Substitutions in an antibody Fv against Malacoplasma cytidine deaminase

The starting design was an antibody Fv modelled against cytidine deaminase from Malacoplasma, with its heavy chain (HC) and light chain (LC) sitting mostly on the enzyme's loops.

Target: MNTKLIFDKLMELKENAYVPYSDFYVSAIVKSNGKYYYGVNIENSSYPVTLCAERSAIAAAISSGNRSIDEVYLLTKSNGFGMPCGMCRQFMSDFMKDDDQKIYVFNKFGQYKIYTIGEILKNRFTHEDLINR

Starting design: VH: EVQLVQSGAEVKKPGESLKISCKGSGYDFTNDWIGWVRQMPGKGLEWMGIIFFHNSVTRYSPSFQGQVTISADKSISTAYLQWSSLKASDTAMYYCARRDVWAKPSQYKIYWGQGTLVTVSS VL: QSVLTQPPSVSGAPGQRVTISCTGSSSNMGDRNVVHWYQQLPGTAPKLLIYGDDDRASGVPDRFSGSKSGTSASLAITGLQSEDEADYYCQSTNSSTYTSVFGGGTKLTVL

Folding the sequences together gives this model.
Amino acid sequence: MNTKLIFDKLMELKENAYVPYSDFYVSAIVKSNGKYYYGVNIENSSYPVTLCAERSAIAAAISSGNRSIDEVYLLTKSNGFGMPCGMCRQFMSDFMKDDDQKIYVFNKFGQYKIYTIGEILKNRFTHEDLINR
Amino acid sequence: EVQLVQSGAEVKKPGESLKISCKGSGYDFTNDWIGWVRQMPGKGLEWMGIIFFHNSVTRYSPSFQGQVTISADKSISTAYLQWSSLKASDTAMYYCARRDVWAKPSQYKIYWGQGTLVTVSS
Amino acid sequence: QSVLTQPPSVSGAPGQRVTISCTGSSSNMGDRNVVHWYQQLPGTAPKLLIYGDDDRASGVPDRFSGSKSGTSASLAITGLQSEDEADYYCQSTNSSTYTSVFGGGTKLTVL
């Protein structure tokens, strides 16, 4: 799929986001082994239980028998280029082993910026950071 | 038709207790939430807090934490706002409001109650 | 308390365009906050105009529009009509805690 088709799909998917508490939708597409998998965020009244769109899409890919993610495509409600949260960045890093793998971040107008997983992980928490203080 | 119907106006004295209600009808509220908003005479809107019917979890604005109690009875689709001891400064219009949780992001709707006027005076 | 900043009043002539600003900080108007706009006519409950920064509520004419950039949001009203004379409030909702804060409100006068 080209980026225009991906954006159109992301805009369609966002209508399925379960965001009754904030109205802050996110939709995601991940590419794995030549196939595309979809996710939306799913809010819970207890925020820590909320499932982000990126993790939802990766779960679909893994549940289909895949073990790696090649590319990630994101759309958020933000007018700018909304970045994945730290928890989602960390989650993605286990499945995106090449630091040059791309993450496309779309705004609602179909404009996008390309980041690499290596770039966004600069600010990630590690298990060792929490333990060693 | 979806409606939020609030209890009638109240005239109270300082130190008295009060519990006002917001009852939902025409919609399934069992997995929903109700927010409360204060408007003092001639002033703007102030967000007070919300309650989720499913588990009675509440979130309060810092300005209202410990000042009021928000509660619900999901068996009758009713949320409550309660004071143990009213002050003259509690004189205001109180609104309840909720989102339609079945609406898609592109179909966002807010339903408002008609308001409950609370007057606290000697 | 933490209140979003709106101008106390704005005015415009019939047919003109006005904007109402709503400004906060990264903590109450950041990238993870969603902004809604309400119209309140005298003696009535507020009415939703704009939700999710820039989406119009059902039945709201397209001369009302919203935008958000950085820690600031804006409501624009074009083709002003006498019935637009009201109080207008922004509300910012935190998508992580579901807590909200209103702006101080803006009185719109149509000249």
């Amino acid at each position: 799929m080209n980026t225009k088709l991906i954006f159109d799909k992301l805009m369609e998917l966002k209508e399925n986001a379960y965001v009754p508490y904030s109205d802050f939708y996110v939709s995601a597409i991940v590419k794995s082994n030549g196939k595309y998998y979809y996710g939306v965020n799913i809010e819970n009244s207890s925020y820590p239980v909320t499932l982000c769109a990126e993790r939802s899409a990766i779960a679909a890919a893994i549940s289909s028998g895949n073990r790696s993610i090649d590319e990630v495509y994101l759309l958020t409600k933000s007018n700018g280029f909304g970045m994945p949260c730290g928890m989602c960045r960390q989650f993605m890093s286990d499945f995106m082993k090449d630091d040059d793998q791309k993450i496309y971040v779309f705004n609602k107008f179909g404009q996008y910026k390309i980041y690499t997983i290596g770039e966004i992980l600069k600010n990630r928490f590690t298990h060792e950071d929490l333990i060693n203080r | 038709e979806v409606q939020l119907v609030q209890s009638g106006a109240e005239v109270k004295k300082p130190g008295e207790s009060l519990k006002i209600s917001c009852k939902g009808s025409g919609y399934d509220f069992t997995n929903d939430w109700i927010g409360w908003v204060r408007q003092m005479p001639g002033k703007g809107l102030e967000w007070m807090g919300i309650i989720f019917f499913h588990n009675s979890v509440t979130r309060y604005s810092p300005s209202f934490q410990g000042q009021v109690t928000i509660s619900a009875d999901k068996s009758i689709s009713t949320a409550y706002l309660q004071w143990s001891s009213l002050k003259a400064s509690d004189t205001a219009m109180y609104y309840c409001a909720r989102r339609d949780v079945w609406a898609k992001p592109s179909q966002y709707k807010i339903y408002w109650g008609q308001g409950t006027l609370v007057t606290v005076s000697s | 308390q933490s209140v979003l900043t709106q101008p106390p009043s704005v005015s415009g002539a019939p047919g003109q365009r006005v904007t109402i600003s709503c400004t906060g900080s990264s903590s109450n108007m950041g990238d993870r906050n969603v902004v809604h706009w309400y119209q309140q006519l005298p003696g009535t409950a507020p009415k939703l105009l704009i939700y999710g920064d820039d989406d119009r509520a059902s039945g709201v004419p397209d001369r009302f529009s919203g935008s958000k950039s950085g820690t600031s949001a804006s409501l624009a009203i074009t083709g002003l009509q006498s019935e637009d004379e009201a109080d207008y409030y922004c509300q910012s909702t935190n998508s992580s805690t579901y807590t909200s804060v209103f702006g101080g409100g803006t009185k719109l006068t149509v000249l």

Numbering is sequential along each chain, and residues without HC or LC belong to the target. The Fv straddled the loop from Val19 to Phe24. HC aromatics lay against Tyr21, CDR-H3 reached from Glu15 to Asp23, and the LC covered Phe24 and the stretch around Asn44. All structures and binding effects described here came from computation rather than experiment.

1. The first mutant, LC D55W/Y98D, replaced an aspartate paired with Lys77 and a tyrosine that lay against Tyr21 and its surroundings while hydrogen bonding to Thr50 and the Asn44 backbone. It was a far poorer predicted binder than the starting design, which remained the reference. It could not be placed reliably. Losing the salt bridge, or putting a carboxylate near Glu43, may have been responsible.

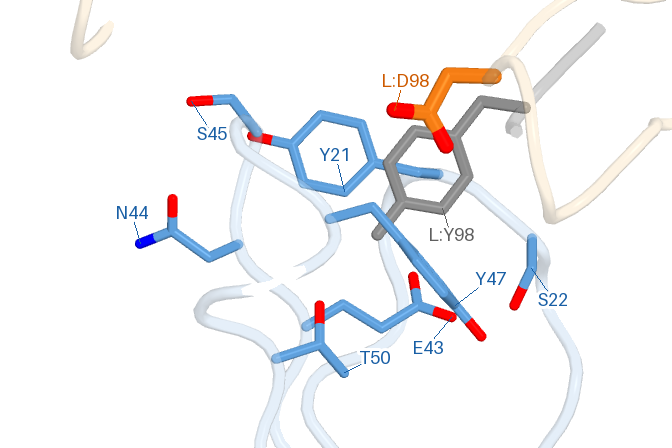
LC Y98D is shown with the old side chain gray, the new one orange, and target residues including Tyr21, Glu43, Asn44 and Thr50 blue. Dashes in these pictures mark polar contacts in a single prediction; a bond that most other predictions lack is treated as absent in the text.

2. HC R59T/V101W changed an arginine bonded to the Ser45 backbone and a valine resting on Pro20. This gave a poorer predicted binder, with an uncertain binding mode. Threonine was perhaps too short to reach Ser45, or tryptophan too bulky beside Pro20.

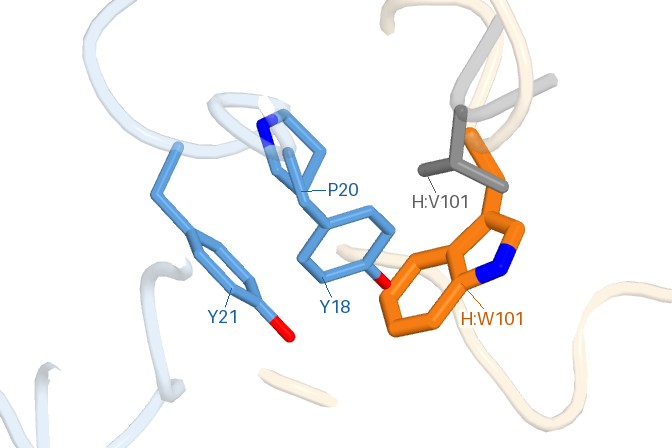
HC V101W is shown with Tyr18, Pro20 and Tyr21.

3. In HC Y108P, proline replaced a ring that leaned on Asp23. Predicted binding was essentially unchanged, and the reference was kept. The proline made no persistent target contact, suggesting that the tyrosine's packing contributed little here.

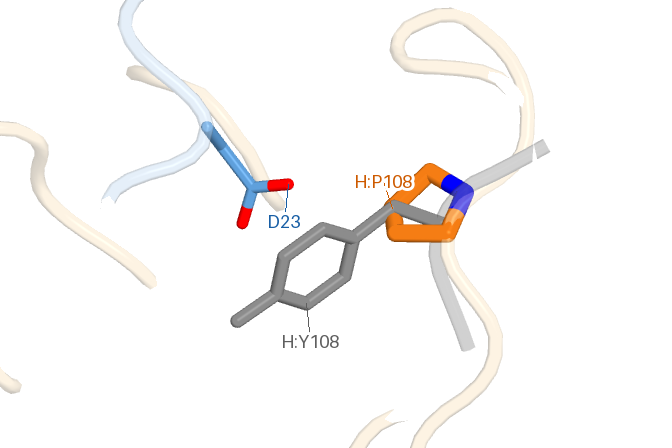
HC Y108P is shown beside Asp23.

4. HC W33V/R99Y removed a tryptophan against Tyr21 and an arginine that bonded to the Val19 and Pro20 backbone and paired with Asp23. The mutant was a much poorer predicted binder, and no dependable complex emerged. Tyrosine lacks the charge to replace that salt bridge, a plausible cause, although the smaller valine could also have mattered.

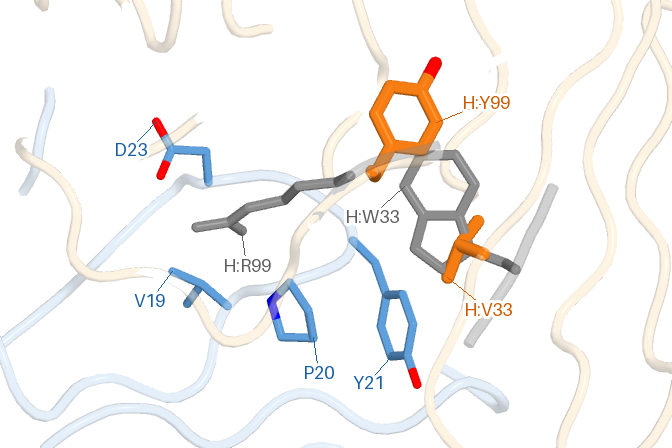
HC W33V/R99Y is laid onto the earlier design's pose, with Val19, Pro20, Tyr21 and Asp23.

5. HC F52Y added a hydroxyl to a ring touching Tyr21 and Ser45. It was a better predicted binder and became the reference. The ring stayed on Tyr21, while HC His54 gained a hydrogen bond to Tyr18, HC Asn55 bonded to Tyr21, and HC Trp102 settled against Tyr18. These gains apparently outweighed losses that included the HC Trp33 contact with Tyr21 and the salt bridge from HC Arg99 to Asp23. The hydroxyl probably acted indirectly, by reseating the loops.

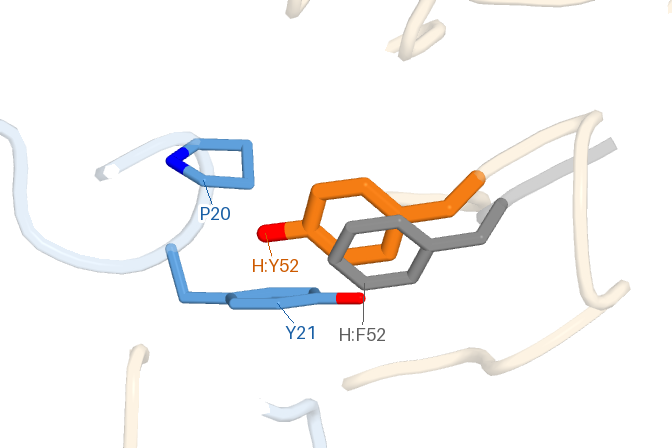
HC F52Y is shown with Pro20 and Tyr21, the old binder laid onto the new pose.

6. HC H54V/S106G altered the histidine bonded to Tyr18 and a serine that held Glu15 through both backbone and side chain. The result was a far poorer predicted binder that could not be positioned with confidence. Neither replacement offers a side-chain hydrogen bond, and glycine may also have loosened CDR-H3.

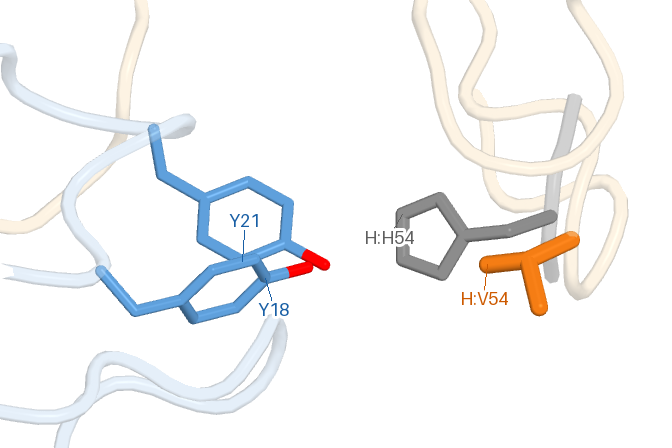
HC H54V is laid onto the earlier design's pose, beside Tyr18 and Tyr21.

7. HC Y52I/K104R exchanged the tyrosine on Tyr21 and a lysine lying against Glu15. This mutant was a poorer predicted binder than the reference. HC Ile52 touched Tyr21 and Ser45, and HC Arg104 bonded to Asn16 and the Glu15 backbone. However, HC His54 lost its bond to Tyr18 and HC Asn55 switched from Tyr21 back to Ser45, which may have cost more than the new contacts supplied.

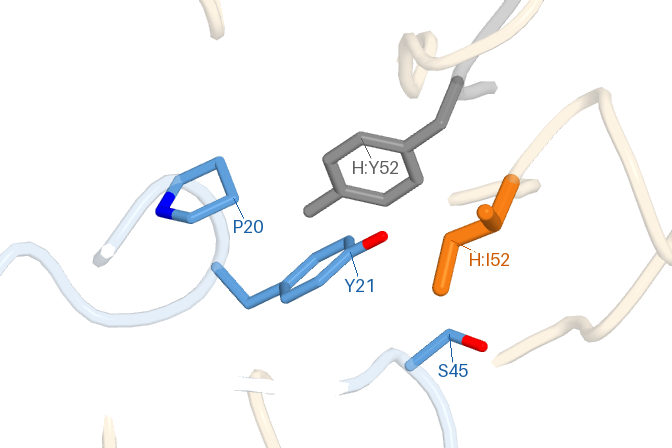
HC Y52I is shown with Pro20, Tyr21 and Ser45.

8. HC Y52N/LC G52H replaced the same tyrosine and a glycine whose backbone bonded to Lys77. A poorer predicted binder resulted. LC His52 reached Asp23, but HC Asn52 had no lasting hold on the target. The CDR-H2 bonds to Tyr18 and Tyr21 disappeared again, suggesting that HC Tyr52 supported them.

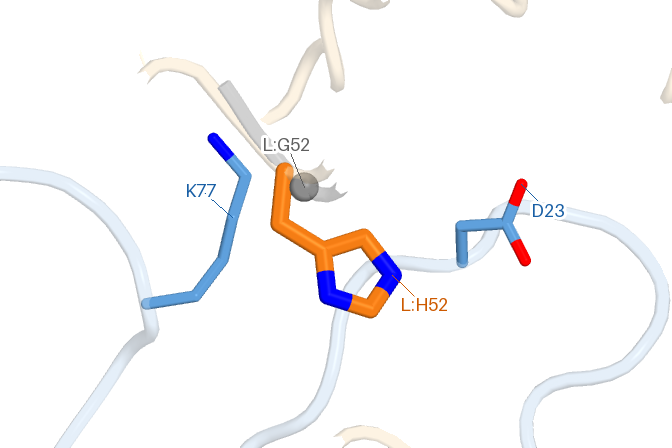
LC G52H is shown with Asp23 and Lys77.

9. HC P105Q/Y108F changed a proline against Glu15 and a tyrosine that both touched and hydrogen bonded to Asp23. The pair made a better predicted binder and was carried forward. HC Gln105 lay against Tyr25 and bonded through its backbone to Glu15, while HC Phe108 stayed on Asp23. HC Arg99 regained its bonds to Asp23 and Val19, and the HC Ala103 backbone bonded to Tyr25. Restoring the backbone NH that proline lacks probably helped, though the substitutions were not separated here.

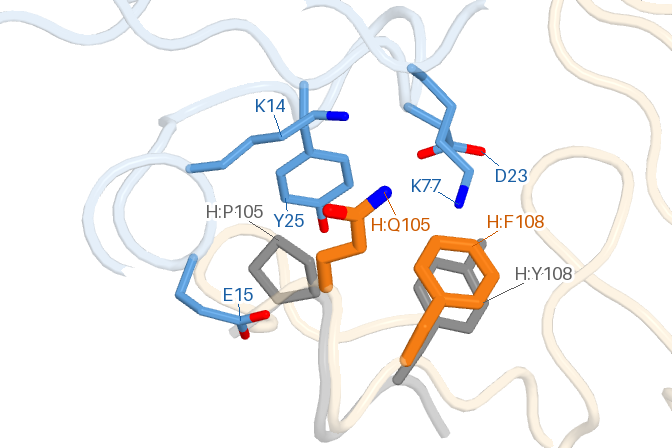
HC P105Q/Y108F is shown with Glu15, Asp23 and Tyr25.

10. LC R32N/Y98F replaced an arginine that lay on Phe24 and bonded to the Met83 backbone, along with a tyrosine now touching Tyr21 and Ser22. It was a poorer predicted binder. LC Phe98 kept those contacts and added Glu43, Ser45 and Tyr47, whereas LC Asn32 found no stable partner, so the shortened arginine seemed the likelier cause.

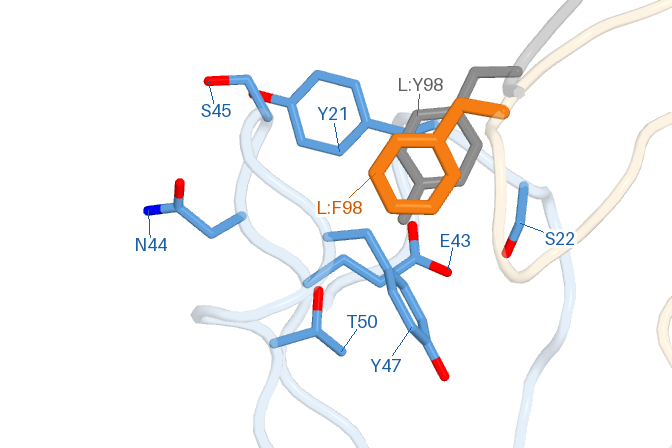
LC Y98F is shown with Tyr21, Ser22, Glu43, Ser45 and Tyr47.

11. HC Q105P/LC R32N removed the glutamine on Glu15 and Tyr25 together with the arginine on Phe24 and Met83. This was a much poorer predicted binder, without a trustworthy placement. Proline cannot donate a backbone hydrogen bond, so the grip may have weakened on both chains at once.

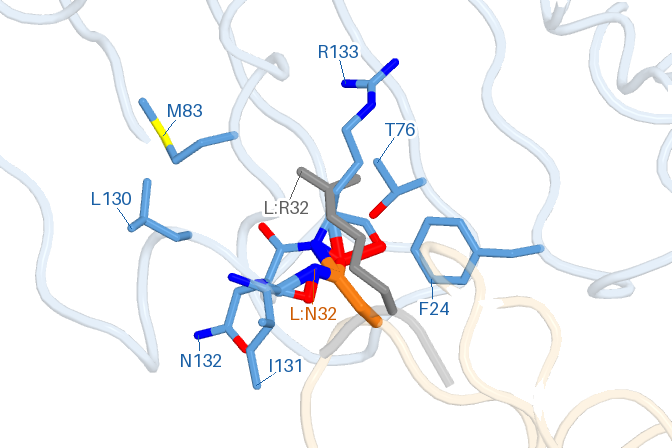
LC R32N is shown with Phe24, Met83 and nearby target residues.

12. HC R99N changed only the arginine linking Asp23 and the Val19 backbone. That alone made a far poorer predicted binder, whose orientation was unresolved. Short, neutral asparagine presumably could neither span those partners nor balance the charge of Asp23.

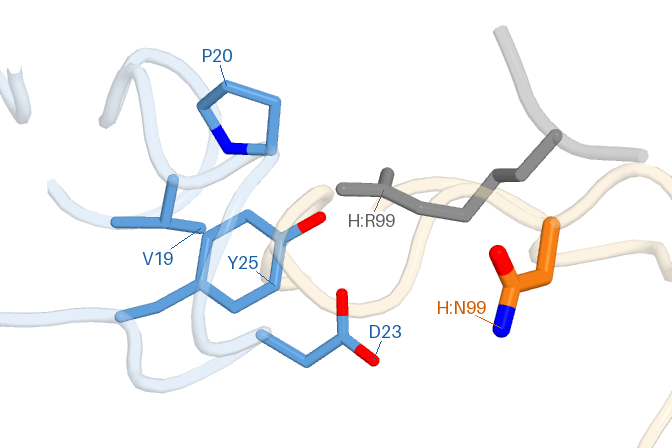
HC R99N is laid onto the earlier design's pose, with Val19, Pro20, Asp23 and Tyr25.

13. HC F29L/LC Y98R replaced a phenylalanine with no consistent target contact and the tyrosine on Tyr21 and Ser22. The mutant was a better predicted binder and took over as the reference. LC Arg98 lay along Tyr21 and Tyr47 and bonded to Thr50 and the Asn44 backbone. Its long stem and hydrogen-donating tip likely suited this aromatic and polar patch. HC Leu29 stayed out of the interface, although an indirect contribution remained possible.

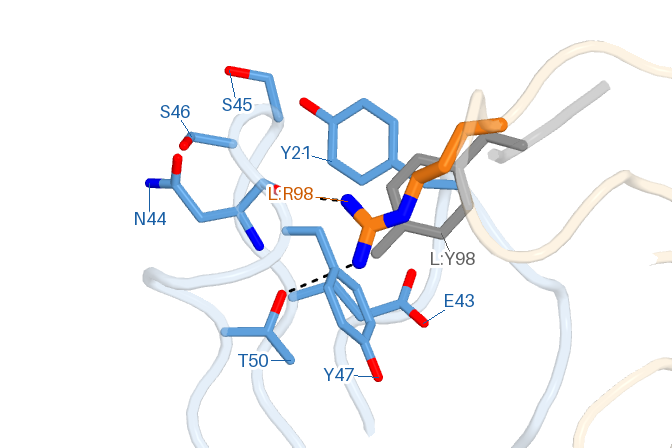
LC Y98R is shown with Tyr21, Asn44, Tyr47 and Thr50.

14. LC R32N, now on its own, removed the arginine contacting Phe24 and Met83. It yielded a poorer predicted binder. The asparagine only grazed Phe24 and Asn132, and was probably too short to cover the ring and reach the Met83 backbone.

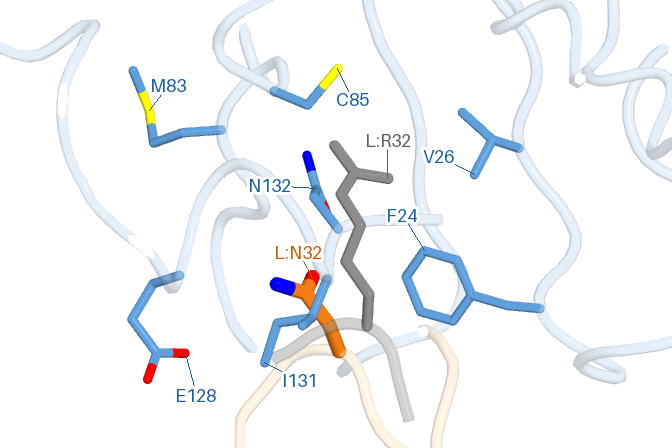
LC R32N is shown with Phe24, Met83 and Asn132.

15. HC Q105P/LC R32N was repeated on the newer reference, where the glutamine still met Glu15 and Tyr25, and the arginine Phe24 and Met83. Again it was a far poorer predicted binder with no reliable placement. Because LC R32N alone had cost less, the proline appeared to add a penalty of its own, consistent with a lost backbone bond to Glu15.

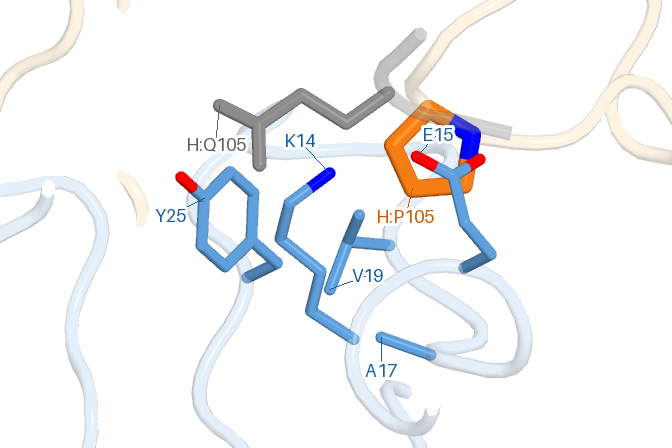
HC Q105P is shown with Lys14, Glu15 and Tyr25.

16. HC N55H/K104E changed the asparagine bonded to Tyr21 and the lysine against Glu15. The outcome was a much poorer predicted binder, too uncertainly placed to assign contacts. Glutamate may have repelled Glu15, and the larger histidine may have disturbed the bond to Tyr21.

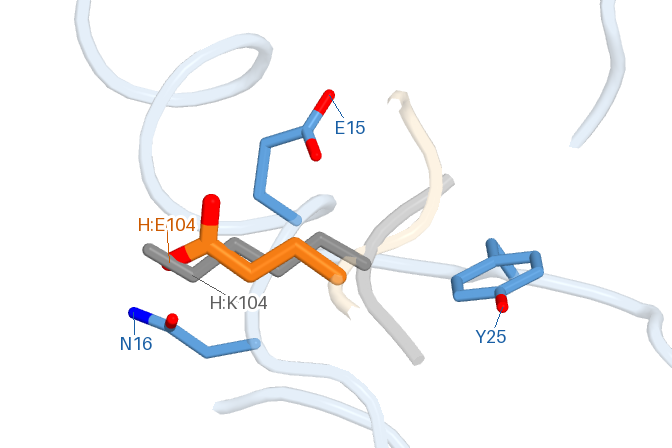
HC K104E is shown with Glu15, Asn16 and Tyr25.

The best design was mutant 13, carrying HC F29L/F52Y/P105Q/Y108F and LC Y98R. It was a far better predicted binder than the starting design, and its interface was modelled with confidence.

Final design: VH: EVQLVQSGAEVKKPGESLKISCKGSGYDLTNDWIGWVRQMPGKGLEWMGIIYFHNSVTRYSPSFQGQVTISADKSISTAYLQWSSLKASDTAMYYCARRDVWAKQSQFKIYWGQGTLVTVSS VL: QSVLTQPPSVSGAPGQRVTISCTGSSSNMGDRNVVHWYQQLPGTAPKLLIYGDDDRASGVPDRFSGSKSGTSASLAITGLQSEDEADYYCQSTNSSTRTSVFGGGTKLTVL

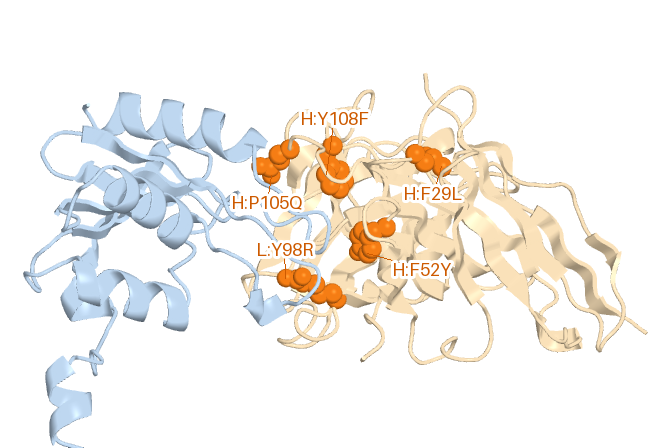
The final complex is shown with the target pale blue, the binder pale orange, and side chains that differ from the start as orange spheres.

Against this target, the predictions favored long, hydrogen-donating arginines: HC Arg99 at Asp23 and Val19, LC Arg32 at Phe24 and Met83, and, less certainly, LC Arg98 at Asn44 and Thr50. They preferred HC Tyr52 against Tyr21, with polar HC His54 and HC Asn55 bonding to Tyr18 and Tyr21. Near Glu15, they favored a free backbone NH at HC position 105, flanked by HC Lys104 and HC Ser106, whereas HC position 108 was tolerant. They argued against shortening HC Arg99 or LC Arg32 and against proline at HC position 105. On the weaker evidence of paired substitutions, they also discouraged acidic side chains near Glu15 or Glu43 and extra bulk against Pro20.